# Side-chain replacements in a minibinder against an Rv2179c-like domain

The target was a 3'-5' exoribonuclease Rv2179c-like domain-containing protein from Enterobacterales.

Target sequence: MNHLMLSLETLSRKGNSPIAAIGAVFFEPSTGCTGKRFYTRVDIDSSVNYGDKVSGGEIKTLLRLDPESRSELVSNGSPCLSEALLQLSQFISDNQFPVGLEYTKVWGAEVAAHLRVAYERISLPVPWESEADLDVKTVCELGKFIGFDHARDLAFNGKPGCAVDDAVHKSIYVSHIFQHLIADKEPML

Starting binder sequence: GRSSSVRPYKSARELLRVLARQGFIDPADASGRSLARVFRRNDVDLEVYVTPEGLALQLRSRRTGRTRWAFFRKDVNYDDLDLDD

A model of the two together, with the target as the first chain:
Amino acid sequence: MNHLMLSLETLSRKGNSPIAAIGAVFFEPSTGCTGKRFYTRVDIDSSVNYGDKVSGGEIKTLLRLDPESRSELVSNGSPCLSEALLQLSQFISDNQFPVGLEYTKVWGAEVAAHLRVAYERISLPVPWESEADLDVKTVCELGKFIGFDHARDLAFNGKPGCAVDDAVHKSIYVSHIFQHLIADKEPML
Amino acid sequence: GRSSSVRPYKSARELLRVLARQGFIDPADASGRSLARVFRRNDVDLEVYVTPEGLALQLRSRRTGRTRWAFFRKDVNYDDLDLDD
Repeated sequence: MNHLMLSLETLSRKGNSPIAAIGAVFFEPSTGCTGKRFYTRVDIDSSVNYGDKVSGGEIKTLLRLDPESRSELVSNGSPCLSEALLQLSQFISDNQFPVGLEYTKVWGAEVAAHLRVAYERISLPVPWESEADLDVKTVCELGKFIGFDHARDLAFNGKPGCAVDDAVHKSIYVSHIFQHLIADKEPML
Repeated sequence: GRSSSVRPYKSARELLRVLARQGFIDPADASGRSLARVFRRNDVDLEVYVTPEGLALQLRSRRTGRTRWAFFRKDVNYDDLDLDD
């Protein structure tokens, strides 16, 4: 598998908000199969040093989370931003195609851009090719045009707000749209 | 065992000097604050990245293209570097 879906948990919904967790899953859009999954929290004491400022209103939103979600934000032992980003880099290296094959295609253009900024701010190399990003939102609009609306037609399975469960959900509905397109045409292979 | 004591690095410069002594980086590059260098030994490339939180080392196999990342936090005491991996 060489498709990678990315998702983040962040302290706010703004652009380069501090990252609280990273989720990723390898998948094959033509079959809908999901592969290896990645999840890590990020120590928010570290992450806030490299993200955009969090407003008082955004802090109030965090304080209104359920008790388990709040406890996860303040939990001890989470990796610092550098360690979390390197864990993602190691995950990609371990599960992508060998050298000389197709590049890993990264899904979630806004999330990918957010992570690129994080890698750049911390002075680490981005672990995927700069031209490999694919846009989930564009595929979602195509899905609606062909009669598939993921919000209406696909139930979410997993913990709401969890980055890796969100990444799995997105890979499932992107795959549904790809399979519709394939079903309308003869395979080119 | 993993029970041995850990001593702090005094600076990123001190870690770079240790790596240079072991032949992983060019000694002239040990003076850098932010460094990405490629050293080739036994079909392995080493790159060193200086981050605000510590040093990141990337070991890459030339045969397979597979990488191994290691991270050394600047706020943690390291007794000795184990470079056998």

All structures and binding effects described here were predicted by computation, not measured in a laboratory.

## W69→L and R73→S

The starting binder served as the first template, meaning the best design so far. In its third strand, W69 lay against target L86, S89 and P125 and made a backbone hydrogen bond to Q90, while R73 formed a salt bridge with target E83. The predicted consequence of W69→L with R73→S was weakened binding.

The mutant could not be placed reliably on the target and was set aside. Leucine covers less surface than tryptophan, and serine cannot form a salt bridge, so either replacement could have been responsible.

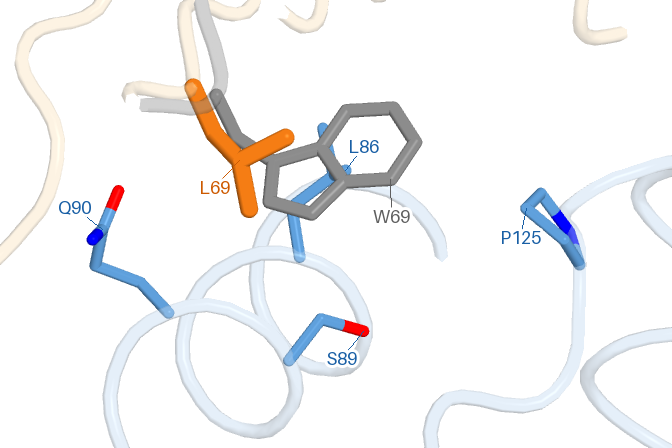
W69→L beside target L86, S89, Q90 and P125, with the old side chain in gray, the new one in orange and target residues in blue. The close-ups each come from a single predicted structure, whose polar contacts are dashed; the text goes by what most predictions agree on, which may be fewer bonds.

## T51→I and F71→L

Consider T51→I together with F71→L. Binder T51, in the first strand, touched target L124, and F71, in the third, rested on target S82, E83 and L86. Relative to the template, predicted affinity was lowered.

I51 still touched L124, and binder W69 now reached it too. However, L71 lost contact with S82, and binder E53 lost its hydrogen bonds to target S46 and the S82 backbone. The pair may have disturbed the fit around S82, and it was not kept.

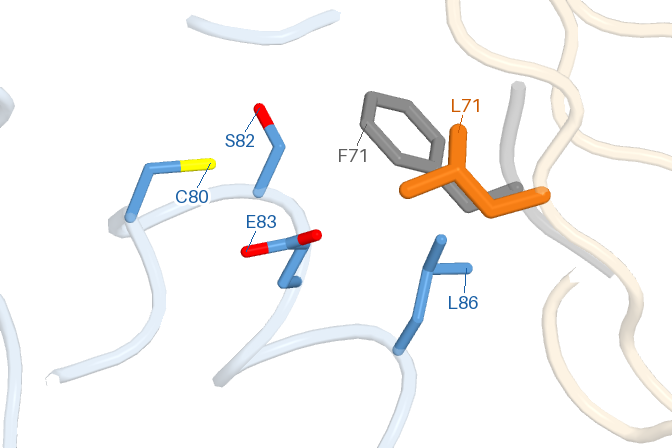
F71→L beside target C80, S82, E83 and L86.

## R68→G and R73→F

Both replacements removed an arginine from the binder's third strand, where R68 grazed target Q90 and R73 paired with target E83. Against the template, the mutant was at a large disadvantage in predicted binding.

No dependable binding geometry emerged. Phenylalanine cannot complement the charge of E83, and glycine tends to destabilize strands, so both replacements were plausible causes.

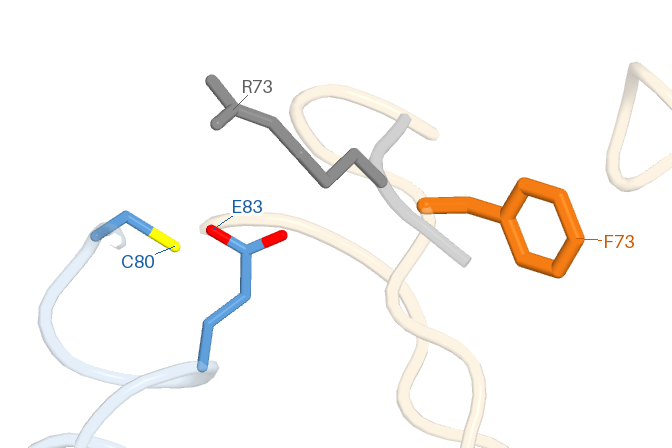
R73→F, laid onto the template's pose, beside target C80 and E83.

## A56→K and R66→M

Binder A56, in the second strand, lightly touched target L86 and L124, and R66, in the third, brushed target S93. According to the prediction, A56→K with R66→M probably left the binder holding the target far less tightly.

The mutant's position on the target was uncertain. A long, charged lysine may have fitted poorly beside the leucines, although the loss of R66 could also have contributed.

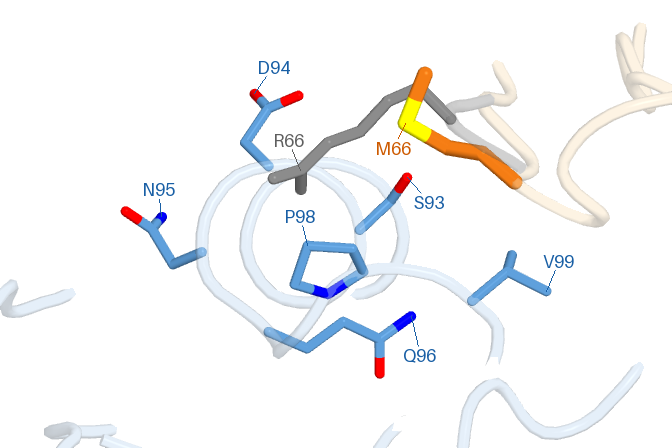
R66→M, laid onto the template's pose, near target S93, D94, N95 and Q96.

## R68→L

This mutant changed only binder R68, the strand residue that grazed target Q90. It behaved in the model as a compromised binder.

The complex could not be modelled with confidence, and so faint an original contact did not explain the loss. Arginine may have supported the binder's own structure or charge balance, which would also fit the earlier mutant containing R68→G.

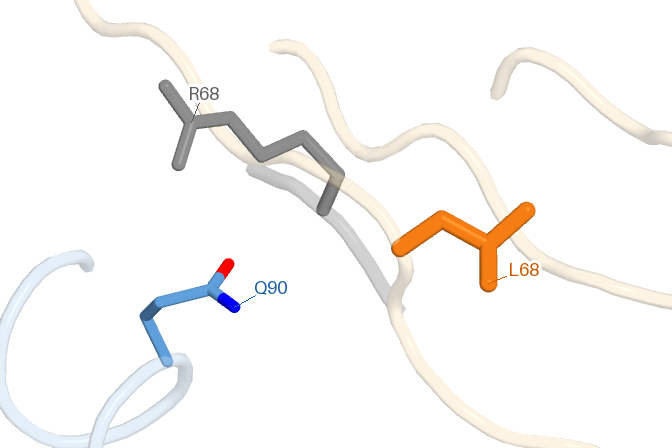
R68→L beside target Q90.

## P52→Y and A56→Q

Binder P52 sat in a loop against target Y50 and I122, while A56 lay at the edge of target L86 and L124. P52→Y with A56→Q likely made the binder far looser than the template, by prediction.

No clear arrangement of the complex was found. Tyrosine gave up proline's backbone constraint, and glutamine brought a larger, polar group toward the leucines. Altered loop shape or crowding could have explained the result.

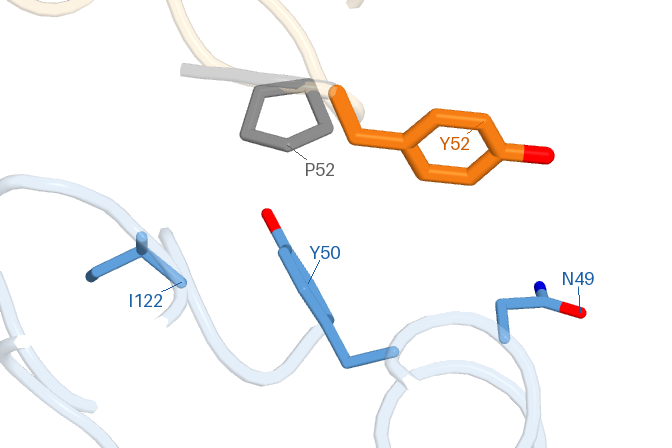
P52→Y beside target N49, Y50 and I122.

## P8→A and T67→I

Binder P8 lay in a loop with no consistent target contact. T67, in the third strand, hydrogen-bonded to target S93 and, through backbone interactions, to Q90 and S93. The predicted consequence of P8→A with T67→I was strengthened binding, and this mutant became the template.

A8 made no consistent contact either, and I67 kept only the backbone bond to Q90, so the contacts did not explain the gain. Isoleucine suits a strand, and alanine frees the backbone from proline's restrictions, but neither replacement was tested alone.

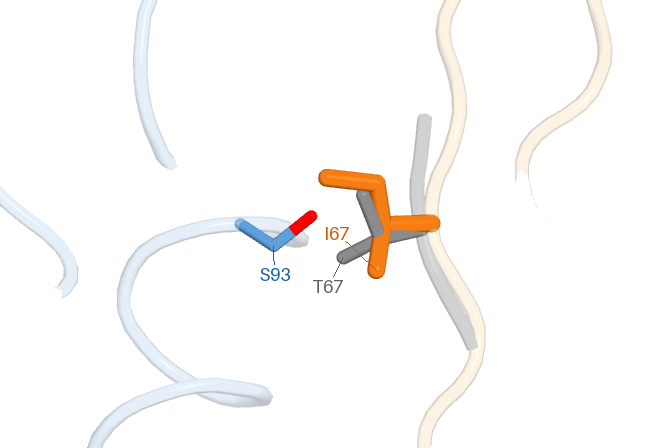
T67→I beside target S93.

## F71→N

Consider F71→N, which replaced the binder ring lying across target S82, E83 and L86. Relative to the new template, predicted affinity was sharply lowered.

The mutant had no trustworthy placement. Small, polar asparagine presumably could not cover this helical surface as phenylalanine did. The earlier mutant containing F71→L also fitted a preference for a broad nonpolar side chain.

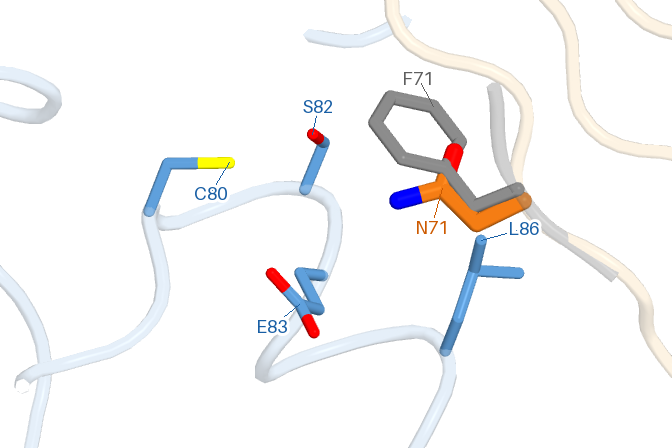
F71→N beside target C80, S82, E83 and L86.

## P52→V and A56→G

These replacements revisited binder P52, which rested on target Y50 and I122, and A56, next to target L86 and L124. In predicted binding, the advantage went to the template.

V52 only skimmed Y50, and G56 only skimmed L86. Binder W69 gained packing against target Q90, but binder E53 and R73 lost theirs against target I122 and E83, respectively. Proline and alanine seemed to fit this region better than the alternatives, though their effects were never separated.

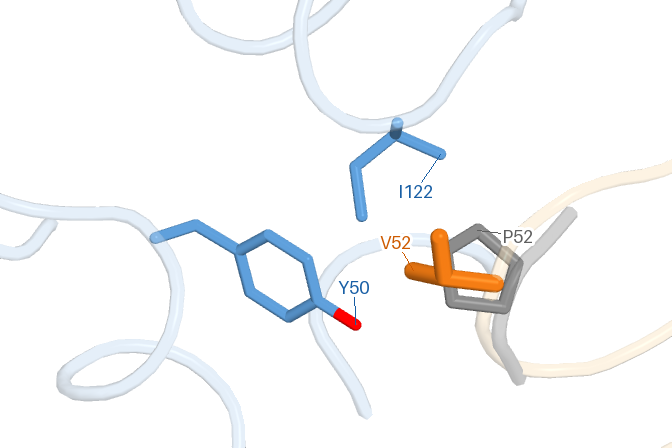
P52→V beside target Y50 and I122.

## R33→W

Binder R33 occupied a loop and made only glancing contact with target S123. In the model, R33→W probably left the binder attached far less tightly.

The binding geometry became uncertain, and the old contact offered little explanation. A rigid, bulky ring may have been hard to accommodate where a flexible, charged chain had been.

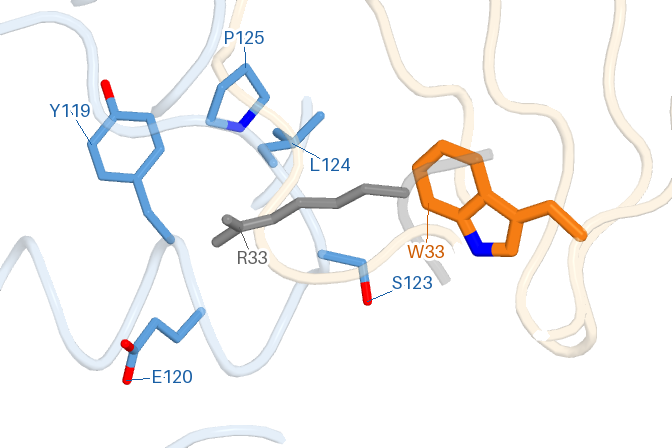
R33→W, laid onto the template's pose, near target Y119, E120, S123, L124 and P125.

## E53→R

Binder E53, in the loop after the first strand, hydrogen-bonded to target S46 and S82, including the S82 backbone, and nestled against target Y50, C80 and I122. Mutant E53→R was predicted to behave as a severely compromised binder.

No credible complex was obtained. Glutamate's carboxylate accepts hydrogen bonds from hydroxyl and backbone NH groups, whereas arginine's longer, positive side chain donates them. The site probably needed an acceptor of glutamate's size.

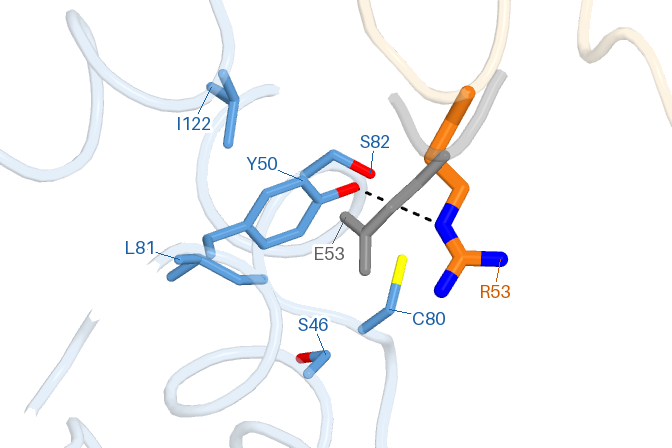
E53→R beside target S46, Y50, C80, L81, S82 and I122.

## L46→K

Binder L46 belonged to the first strand and had no lasting contact with the target. L46→K likely made the binder far tighter in predicted binding, and the mutant became the template.

K46 made no lasting contact either. Elsewhere, binder V6 now packed against target L86 and Q87 and formed a backbone hydrogen bond to Q87, while binder E53 and R73 lost packing against target I122 and E83, respectively. The benefit was presumably indirect, perhaps because lysine shifted how the binder's N-terminal segment lay.

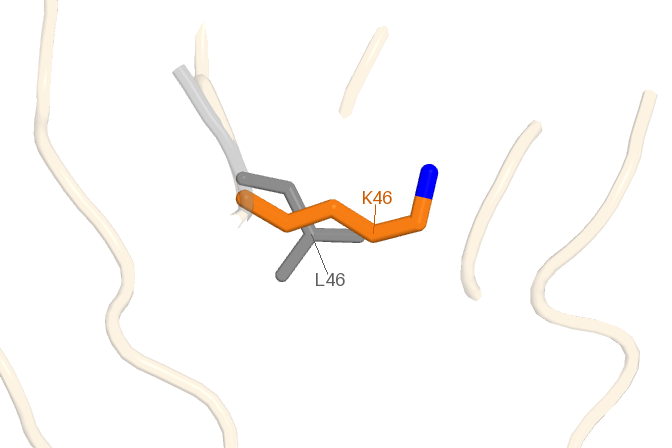
L46→K, with no target residue close enough to be drawn.

## Y49→K and E53→H

In this template, binder Y49 lay in the first strand against target L124 and P125, and E53 retained its hydrogen bonds to target S46 and S82. The predicted consequence of Y49→K with E53→H was weakened binding, so the template stood.

K49 touched L124 but not P125. H53 packed into the same site and hydrogen-bonded to S82 and the S46 backbone, but lacked the bond to the S82 backbone. Binder T51 gained contact with S82. Histidine appeared to imitate glutamate in part, though the loss could have come from either replacement.

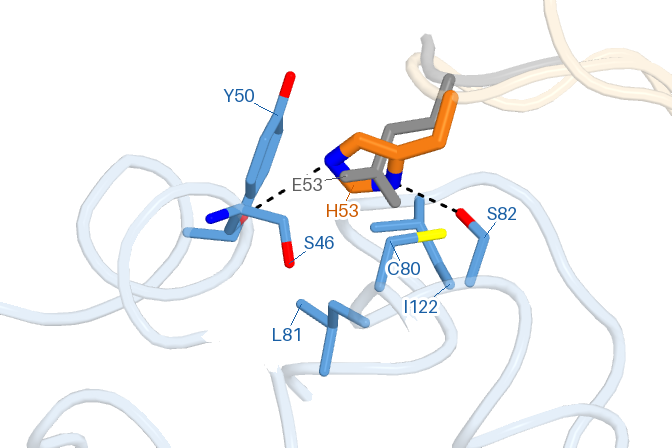
E53→H beside target S46, Y50, C80, L81, S82 and I122.

## Y49→S

Consider Y49→S alone, which removed the binder ring resting on target L124 and P125. Relative to the template, predicted affinity was lowered.

S49 made only faint contact with target S123, L124 and P125. Like lysine, serine lacks a flat face to lay against leucine and proline, which suggested that this patch favored an aromatic ring.

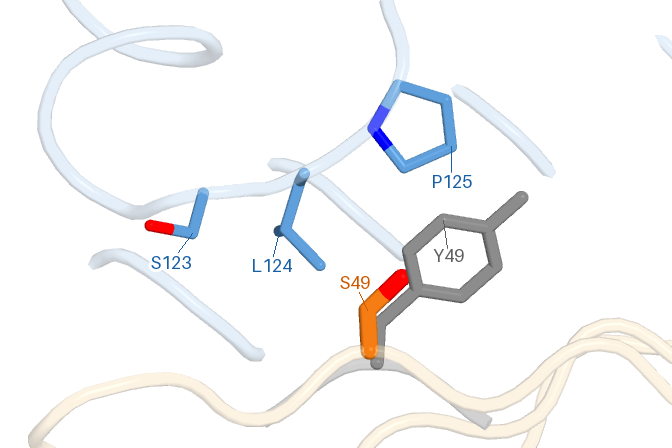
Y49→S beside target S123, L124 and P125.

## E53→G and R68→L

Binder E53 supplied the hydrogen bonds to target S46 and S82, and R68 grazed target Q90. Comparing E53→G plus R68→L with the template gave the template a large advantage in predicted binding.

G53 merely brushed target C80 and S82, and L68 had no consistent contact. The binder shifted on the target, and its A8 lost a backbone hydrogen bond to target E83 that the template had made. Removing the carboxylate probably mattered, but R68→L had also been unfavorable alone.

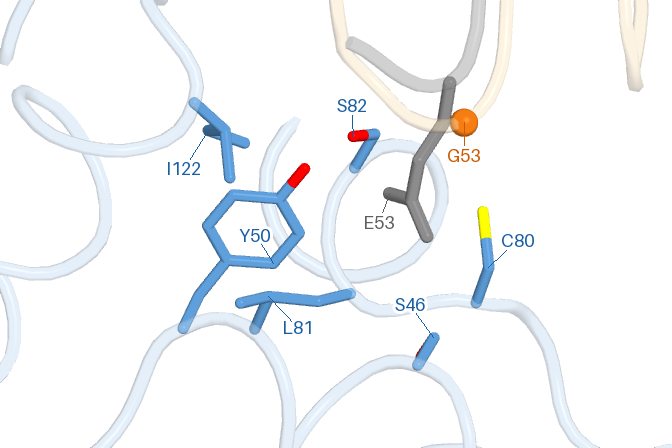
E53→G beside target S46, Y50, C80, L81, S82 and I122.

## The best design and what the target favored

The best design carried P8→A, T67→I and L46→K. It was predicted to bind far better than the starting binder, with a confidently modelled interface.

Final binder sequence: GRSSSVRAYKSARELLRVLARQGFIDPADASGRSLARVFRRNDVDKEVYVTPEGLALQLRSRRTGRIRWAFFRKDVNYDDLDLDD

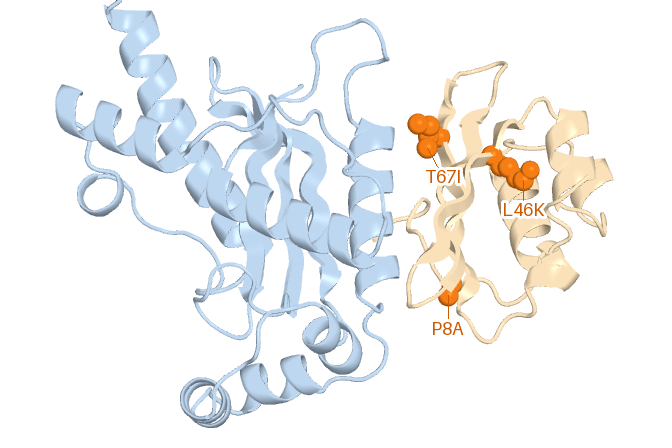
The final complex, with the target in pale blue, the binder in pale orange and side chains that differ from the start as orange spheres.

The predictions favored a hydrogen-bond acceptor, glutamate, at binder position 53, facing target S46 and S82. They also favored aromatic rings at binder position 71, over target C80, S82, E83 and L86, and at position 49, over target L124 and P125.

Other positions had weaker support because they were changed only in pairs. Binder W69 covered target L86, S89, Q90 and P125, and R73 balanced target E83. Binder T51 hydrogen-bonded to target S82 and touched I122 and L124, while the compact P52 and A56 fitted against target Y50 and I122, and L86, respectively. Backbone hydrogen bonds linked binder V6 to target Q87, A8 to E83, and I67 and W69 to Q90.

Away from the main contacts, the predictions favored lysine at binder position 46, the A8 and I67 pair, and retaining R33 and R68. They argued against reversing the charge at binder position 53, putting small polar residues at 49 or 71, and assuming that a residue with little target contact could be replaced freely.